The binder covered a largely hydrophobic surface on Sll1089, a protein from Synechocystis, that included a beta-strand edge, a proline-rich loop and the C-terminal tail. Everything said here about structure and binding came from computational prediction, not measurement.

Target sequence: MKYSLFVATAIATVVGGSTTGQVMAQSPNQDLRSFFETGRPQSQDTLRFQRPPSGVPPIRTNANNWQLIVFSQGNVSFWMPPGILAQDNVVIATAEGDLNFQTLTSTDNDHRYVAAYATGLTEQQINDPAALFTAMQARVAPTETFSLMNERPVTLGDYQGSEFTFESDTERVTFRAYLVGNKIYAMGVIQPLTSTRDNAARTFLNALQFIDN

Starting minibinder, 69 residues: MEVEIWVYKNDIRIKVNSKSTVTIVDLDTGKVEEVEVNPGEILPIKLKGRLVIRVKDDDGEGPLFIILL

Computed backbone of the complex, before any changes:
Amino acid sequence: MKYSLFVATAIATVVGGSTTGQVMAQSPNQDLRSFFETGRPQSQDTLRFQRPPSGVPPIRTNANNWQLIVFSQGNVSFWMPPGILAQDNVVIATAEGDLNFQTLTSTDNDHRYVAAYATGLTEQQINDPAALFTAMQARVAPTETFSLMNERPVTLGDYQGSEFTFESDTERVTFRAYLVGNKIYAMGVIQPLTSTRDNAARTFLNALQFIDN
Amino acid sequence: MEVEIWVYKNDIRIKVNSKSTVTIVDLDTGKVEEVEVNPGEILPIKLKGRLVIRVKDDDGEGPLFIILL
Repeated sequence: MKYSLFVATAIATVVGGSTTGQVMAQSPNQDLRSFFETGRPQSQDTLRFQRPPSGVPPIRTNANNWQLIVFSQGNVSFWMPPGILAQDNVVIATAEGDLNFQTLTSTDNDHRYVAAYATGLTEQQINDPAALFTAMQARVAPTETFSLMNERPVTLGDYQGSEFTFESDTERVTFRAYLVGNKIYAMGVIQPLTSTRDNAARTFLNALQFIDN
Repeated sequence: MEVEIWVYKNDIRIKVNSKSTVTIVDLDTGKVEEVEVNPGEILPIKLKGRLVIRVKDDDGEGPLFIILL
């Protein structure tokens, strides 16, 4: 049985359980100002922008305590359901060479949400997306345990992708993959067959967005 | 509270509708920065490294934003 290894790490604990209340009372130092690449400061009651940037709508907060995640080197953002976060590097062997994924998993008991991307795909890999998707399916839904129940096209912006639904005796895996230039993106939901969270799964699978320049 | 966020290649920008404390934790260095943001103000945060950003106001905790590579 070959599942992607999802490890609850210290980083997930720090993100989910970190308390900085005592440290928050400390005065900030000048190092943080290097994070603020803005125009000149105004008064103490004004900020660098008087209005939001035109042409780009804001992302509003989710009332269900979802977290906004940014993969800055992956050039994407997405909303992630609450849970214990684990970041990992996952290598998937394909007929055209290895894919090196950066992954983030949110685990809430028997519900798991996975976002991943890989970059630097070769021309051989790009020209054979079926081989890539087959290797990814074998990793997330091994045929010894899972049966393919559905496959349908999906889109990310102008890019085409595929959504696959797999079921075992106990679990449903819904998995999307998109090939975008020399990058591949994936979103997955693992949940019990008896799950009542289909809306959350759909919201998560639809949450991936490209970062505007 | 309501929080609006714009995500750009090199920064994010946060606008709040109530007086809020924005806490920024650098996951690689452990450094913590705390910034007070008034209603209608836009706080830009440069995307450099891995960050956890929390927004809180007087009534409680708001959203969590997480920057990963």

The binder's last strand initially paired with the backbone of target Leu68, Val70 and Ser72, while its first strand lay along the loop from target Pro52 to Thr61. Each candidate was built on, and compared with, the baseline, the best design so far.

## Candidate 1

Trp6 to Glu, Lys9 to Asn and Lys15 to Arg together decreased predicted affinity sharply, so the starting design remained the baseline. Trp6 had rested against target Pro52, Val56 and Pro58, whereas glutamate found no lasting partner. The binder adopted a different pose, with Asn9 hydrogen-bonding to target Asp212 and Asn213 and position 15 still unengaged. Losing an aromatic ring suited to proline surfaces was the likeliest cause.

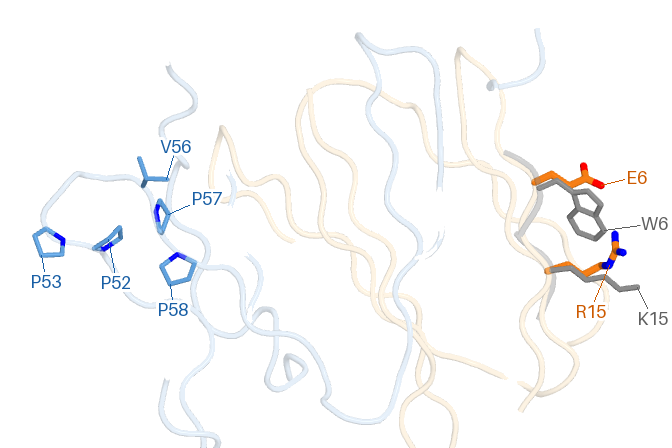
Trp6 to Glu and Lys15 to Arg, with old side chains gray, new ones orange, and target residues, including Pro52, Val56 and Pro58, blue. Here and below, any dashes link polar atoms that lie close in one sampled model; the text goes by what most predictions agree on, which may be fewer bonds.

## Candidate 2

Lys9 to Asn, Arg13 to Tyr and Phe65 to Ile increased predicted affinity, and all were carried forward. Asn9 made a backbone hydrogen bond with target Asp212, which lysine had only grazed. Tyr13 settled against target Pro53 more fully than arginine had, while Ile65 kept target Leu68 but lost Thr61. The new bond and the ring against proline may both have helped, but neither was tested alone.

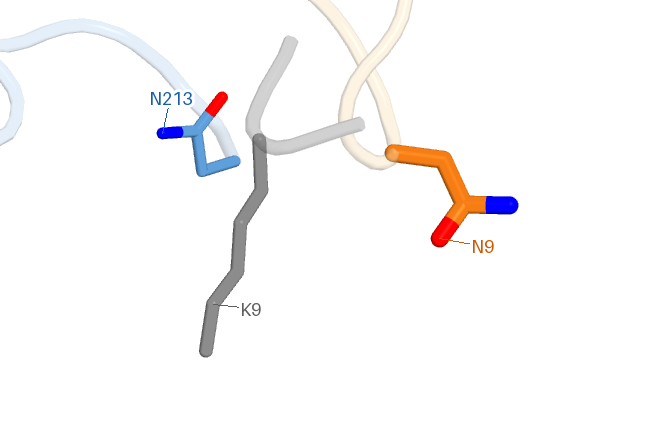
Lys9 to Asn near target Asn213, with the old binder overlaid on the new pose.

## Candidate 3

With Leu64 to Thr, predicted affinity decreased, and leucine stayed. Both residues made the same backbone hydrogen bond with target Leu68, and binder Glu4 even gained a salt bridge to target Arg60. The contacts did not explain the decline.

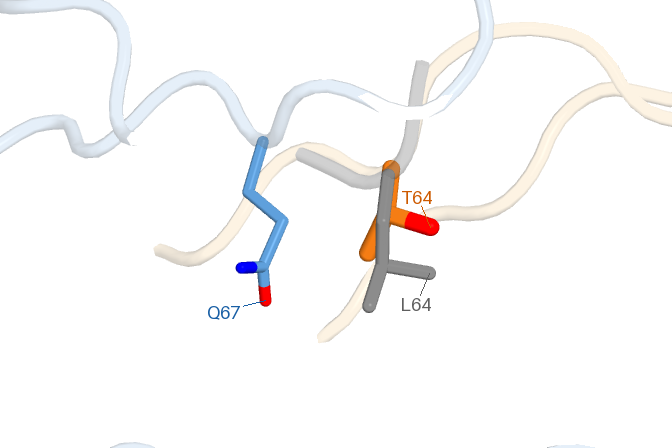
Leu64 to Thr, overlaid near target Gln67.

## Candidate 4

Pairing Arg50 to Lys with Ile66 to Val decreased predicted affinity, so neither was kept. Position 50 remained peripheral, and Val66 preserved the strand pairing and the contact with target Ile69. The binder shifted, however, breaking the bond from Asn9 to target Asp212 and a salt bridge from Glu41 to target Arg48. The cost may therefore have been indirect.

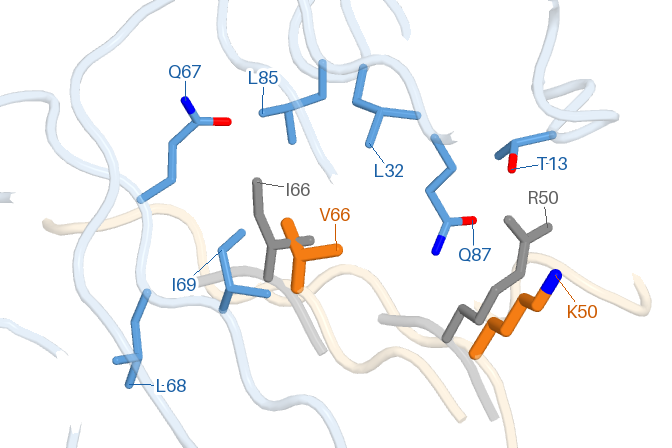
Arg50 to Lys and Ile66 to Val, with target residues including Ile69 and Gln87.

## Candidate 5

Ile42 to Val and Ile67 to Val increased predicted affinity, giving a new baseline. Position 42, in a loop, lost its backbone bond to target Phe49 and its packing against Arg51 and Pro52. On the last strand, Val67 only brushed target Val70, where isoleucine had packed. These losses offered no clear explanation for the gain.

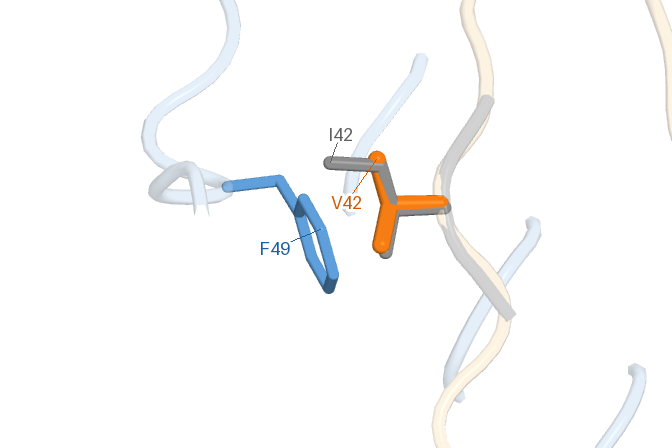
Ile42 to Val, overlaid beside target Phe49.

## Candidate 6

Val7 to Leu left predicted affinity essentially unchanged and was not adopted. Both side chains reached from the first strand to target Ile59, Val70 and Ile211, suggesting that this hydrophobic patch had room for another carbon but no need of it.

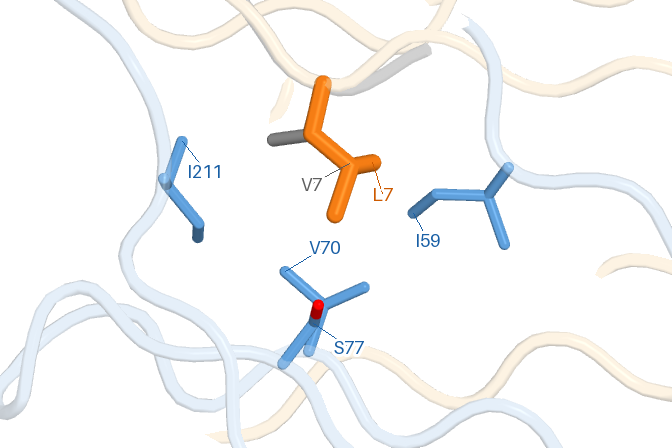
Val7 to Leu, overlaid among target Ile59, Val70, Ser77 and Ile211.

## Candidate 7

After Val32 to Thr, predicted affinity held steady, and so did the baseline. Neither residue, on the fourth strand, touched the target consistently, so the added hydroxyl probably had little to influence.

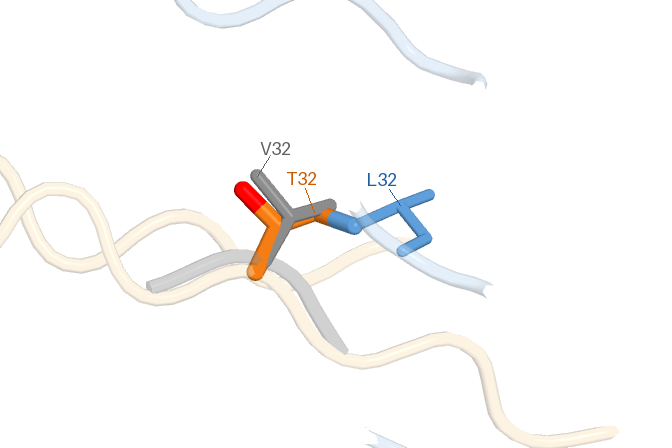
Val32 to Thr, overlaid near the target's Leu32.

## Candidate 8

Glu4 to Asp with Ile65 to Ala brought a large decrease in predicted affinity and was discarded. Asp4 made fuller contact with target Pro58, but Ala65 scarcely reached target Leu68. A lone methyl group was probably too small to cover that leucine, although the two effects were not separated.

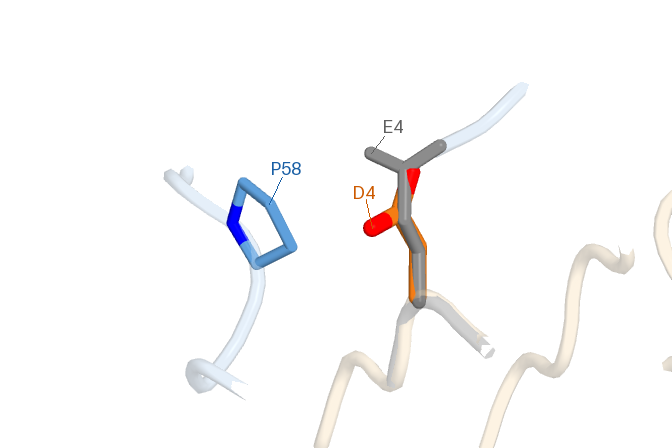
Glu4 to Asp, overlaid beside target Pro58.

## Candidate 9

Changing Ile5 to Leu decreased predicted affinity, and isoleucine was retained. This first-strand position kept its backbone bond to target Ile59, but its side chain moved from target Leu68 to Ile59. Binder Asn9 also lost its bond to target Asp212. Isoleucine, which branches next to the backbone and favors strands, may have seated the binder better.

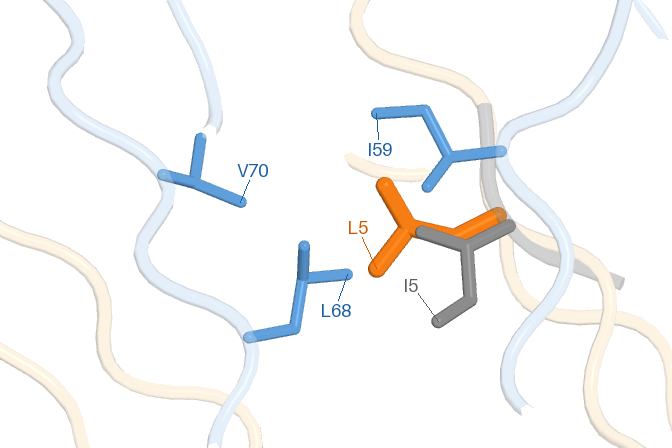
Ile5 to Leu, overlaid among target Ile59, Leu68 and Val70.

## Candidate 10

Leu69 to Pro increased predicted affinity and entered the baseline. The terminal leucine had only skimmed target Phe71, Gln73 and Gln102. With proline, the backbone hydrogen-bonded to target Tyr117, and binder Leu68 lay against target Phe71, restoring contacts seen in the starting design. Proline's ring restricts backbone rotation and may have steadied the chain end.

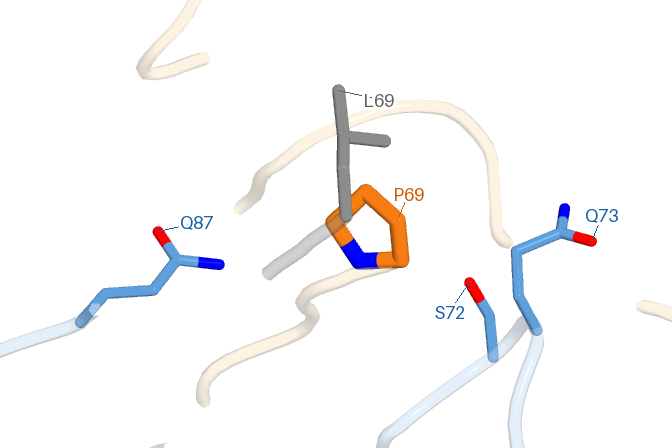
Leu69 to Pro near target Ser72, Gln73 and Gln87.

## Candidate 11

Val37 to Leu made no appreciable difference to predicted affinity, so valine stayed. This fourth-strand position lacked a stable target partner in either form, and a new contact between binder Leu27 and target Ile11 brought no evident benefit.

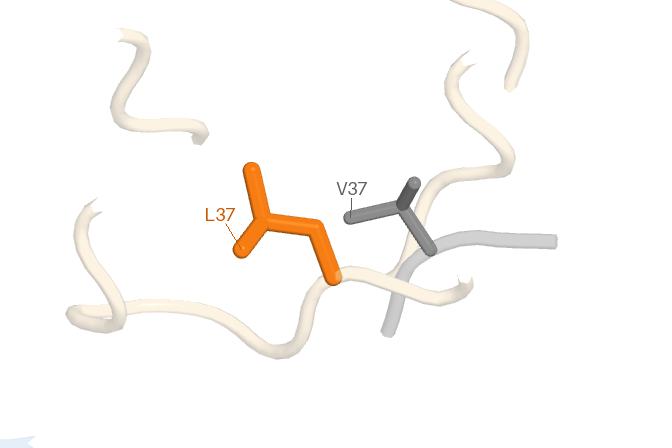
Val37 to Leu, with no target residue close enough to draw.

## Candidate 12

With Tyr8 to Asn and Leu47 to Phe, predicted affinity decreased, and both were dropped. Tyr8 had spanned target Pro53, Val56 and Asp212, whereas asparagine made only glancing contacts. Binder Asn9 and Asn10 lost their hydrogen bonds to the target's tail. Phe47, in a loop, kept target Val70 but lost Ser72. The tyrosine ring may have braced the neighboring binder loop, though either substitution could have contributed.

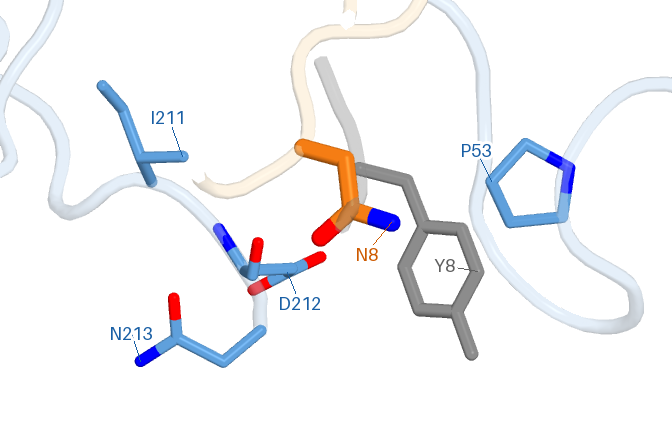
Tyr8 to Asn, overlaid near target Pro53, Ile211, Asp212 and Asn213.

## Candidate 13

Ile65 to Tyr left predicted affinity about level, and the baseline stood. Tyrosine covered target Leu68 as isoleucine had. Read alongside the alanine candidate, this suggested that enough nonpolar bulk mattered more here than exact shape.

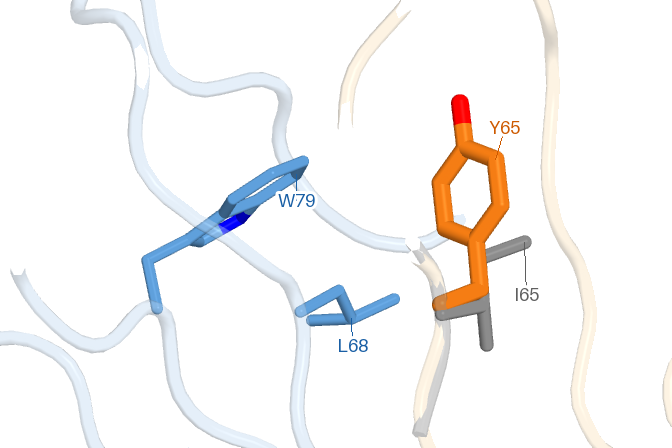
Ile65 to Tyr, overlaid near target Leu68 and Trp79.

## Candidate 14

Shortening binder Leu68 to Val had little effect on predicted affinity and was not carried forward. Valine lost target Leu104 but still met Phe71 and Gln87 and kept the backbone bonds to target Val70 and Ser72. Leucine's extra reach appeared dispensable.

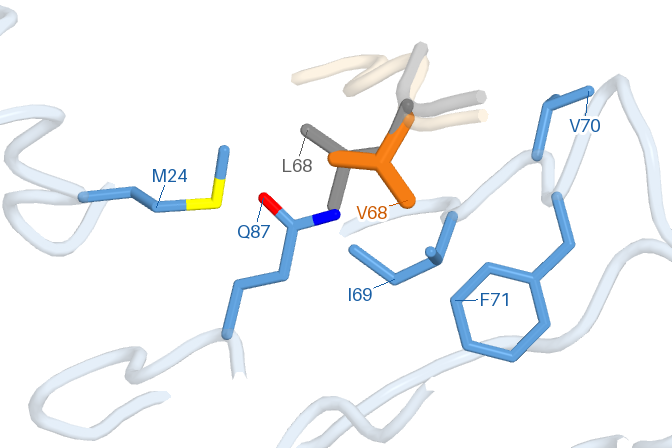
Leu68 to Val, overlaid near target residues including Val70, Phe71 and Gln87.

## Candidate 15

Val7 to Glu, Tyr8 to Ala and Pro69 to His decreased predicted affinity steeply, and none was kept. Glu7 put a charge against hydrophobic target Ile211. Ala8 retained only target Pro53, and His69 bonded to target Ser72 instead of Tyr117. The hydrogen bonds from Asn9 and Asn10 to the target's tail vanished, as did the packing of binder Leu68 against target Phe71. Any of the three substitutions could have been costly.

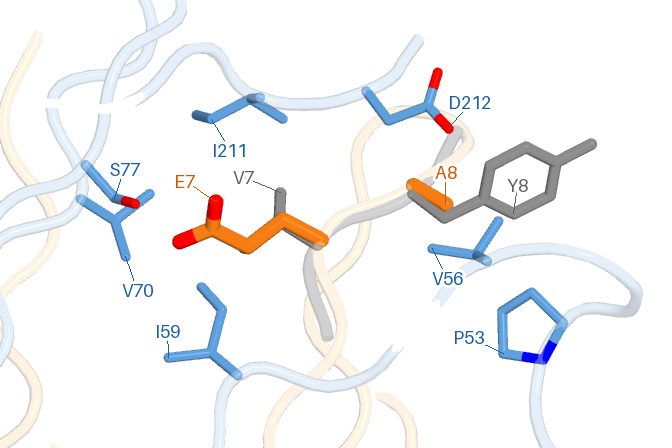
Val7 to Glu and Tyr8 to Ala, overlaid near target residues including Pro53, Val56 and Ile211.

## Candidate 16

For Asp11 to Asn, predicted affinity hardly moved, and aspartate remained. Both versions of this second-strand residue only brushed target Asn213, so the charge seemed unimportant.

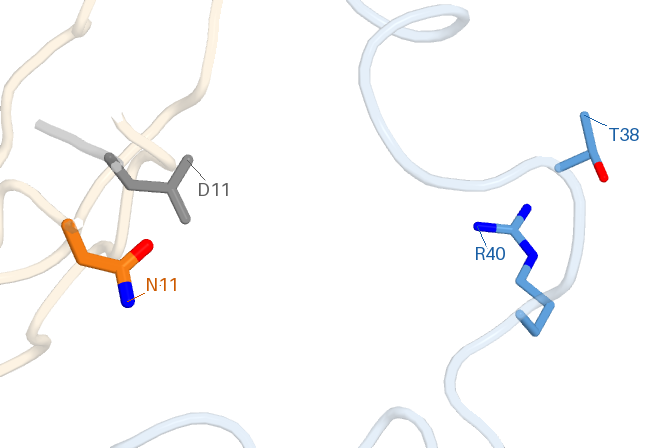
Asp11 to Asn, with target Thr38 and Arg40.

## Candidate 17

Gly30 to Glu, Val35 to Met and Pro63 to Leu gave much the same predicted affinity, leaving the baseline in place. On the fourth strand, Glu30 lost glycine's faint contact with target Gln22, and position 35 stayed unengaged. Leu63, in a loop, kept target Trp79 and added Thr61, without a net benefit.

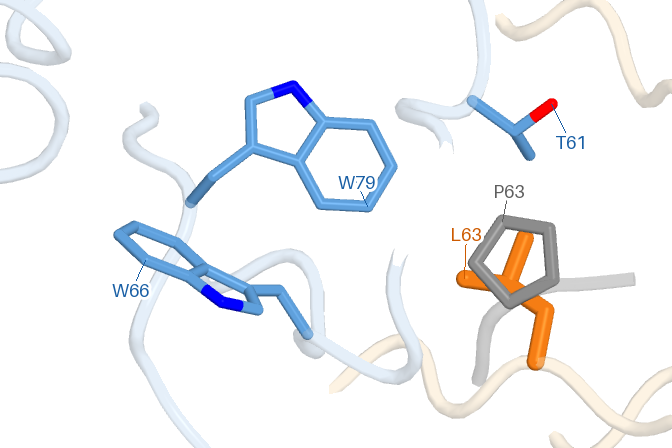
Pro63 to Leu beside target Thr61, Trp66 and Trp79.

## What the predictions favored

Candidate 10 was the best design, with a confidently modelled interface and a large increase in predicted affinity over the start. It carried Lys9 to Asn, Arg13 to Tyr, Ile42 to Val, Phe65 to Ile, Ile67 to Val and Leu69 to Pro.

Final sequence: MEVEIWVYNNDIYIKVNSKSTVTIVDLDTGKVEEVEVNPGEVLPIKLKGRLVIRVKDDDGEGPLIIVLP

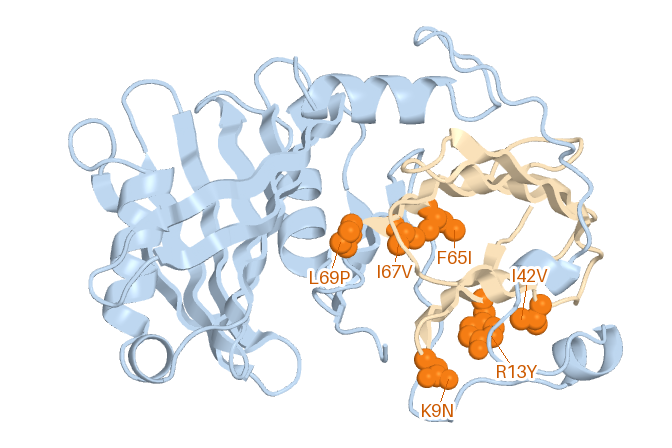
The final complex, with the target pale blue, the binder pale orange and side chains that differ from the start as orange spheres.

The predictions favored a binder that paired its backbone at positions 64, 66 and 68 with the target's strand edge. Along that stretch they preferred leucine over threonine at 64, accepted isoleucine or tyrosine at 65 and leucine or valine at 68, and rewarded proline at 69.

On the binder's first strand, they favored isoleucine at 5, valine or leucine at 7, and aromatic rings at 6 and 8 against the target's proline-rich loop. Backbone hydrogen bonds from binder Asn9 and Asn10 held the target's tail, and predicted affinity decreased whenever the Asn9 bond was lost. Fourth-strand substitutions made little difference. The choices to avoid, inferred from candidates with several substitutions, were negative charge at 6 or 7 and small side chains at 8 or 65.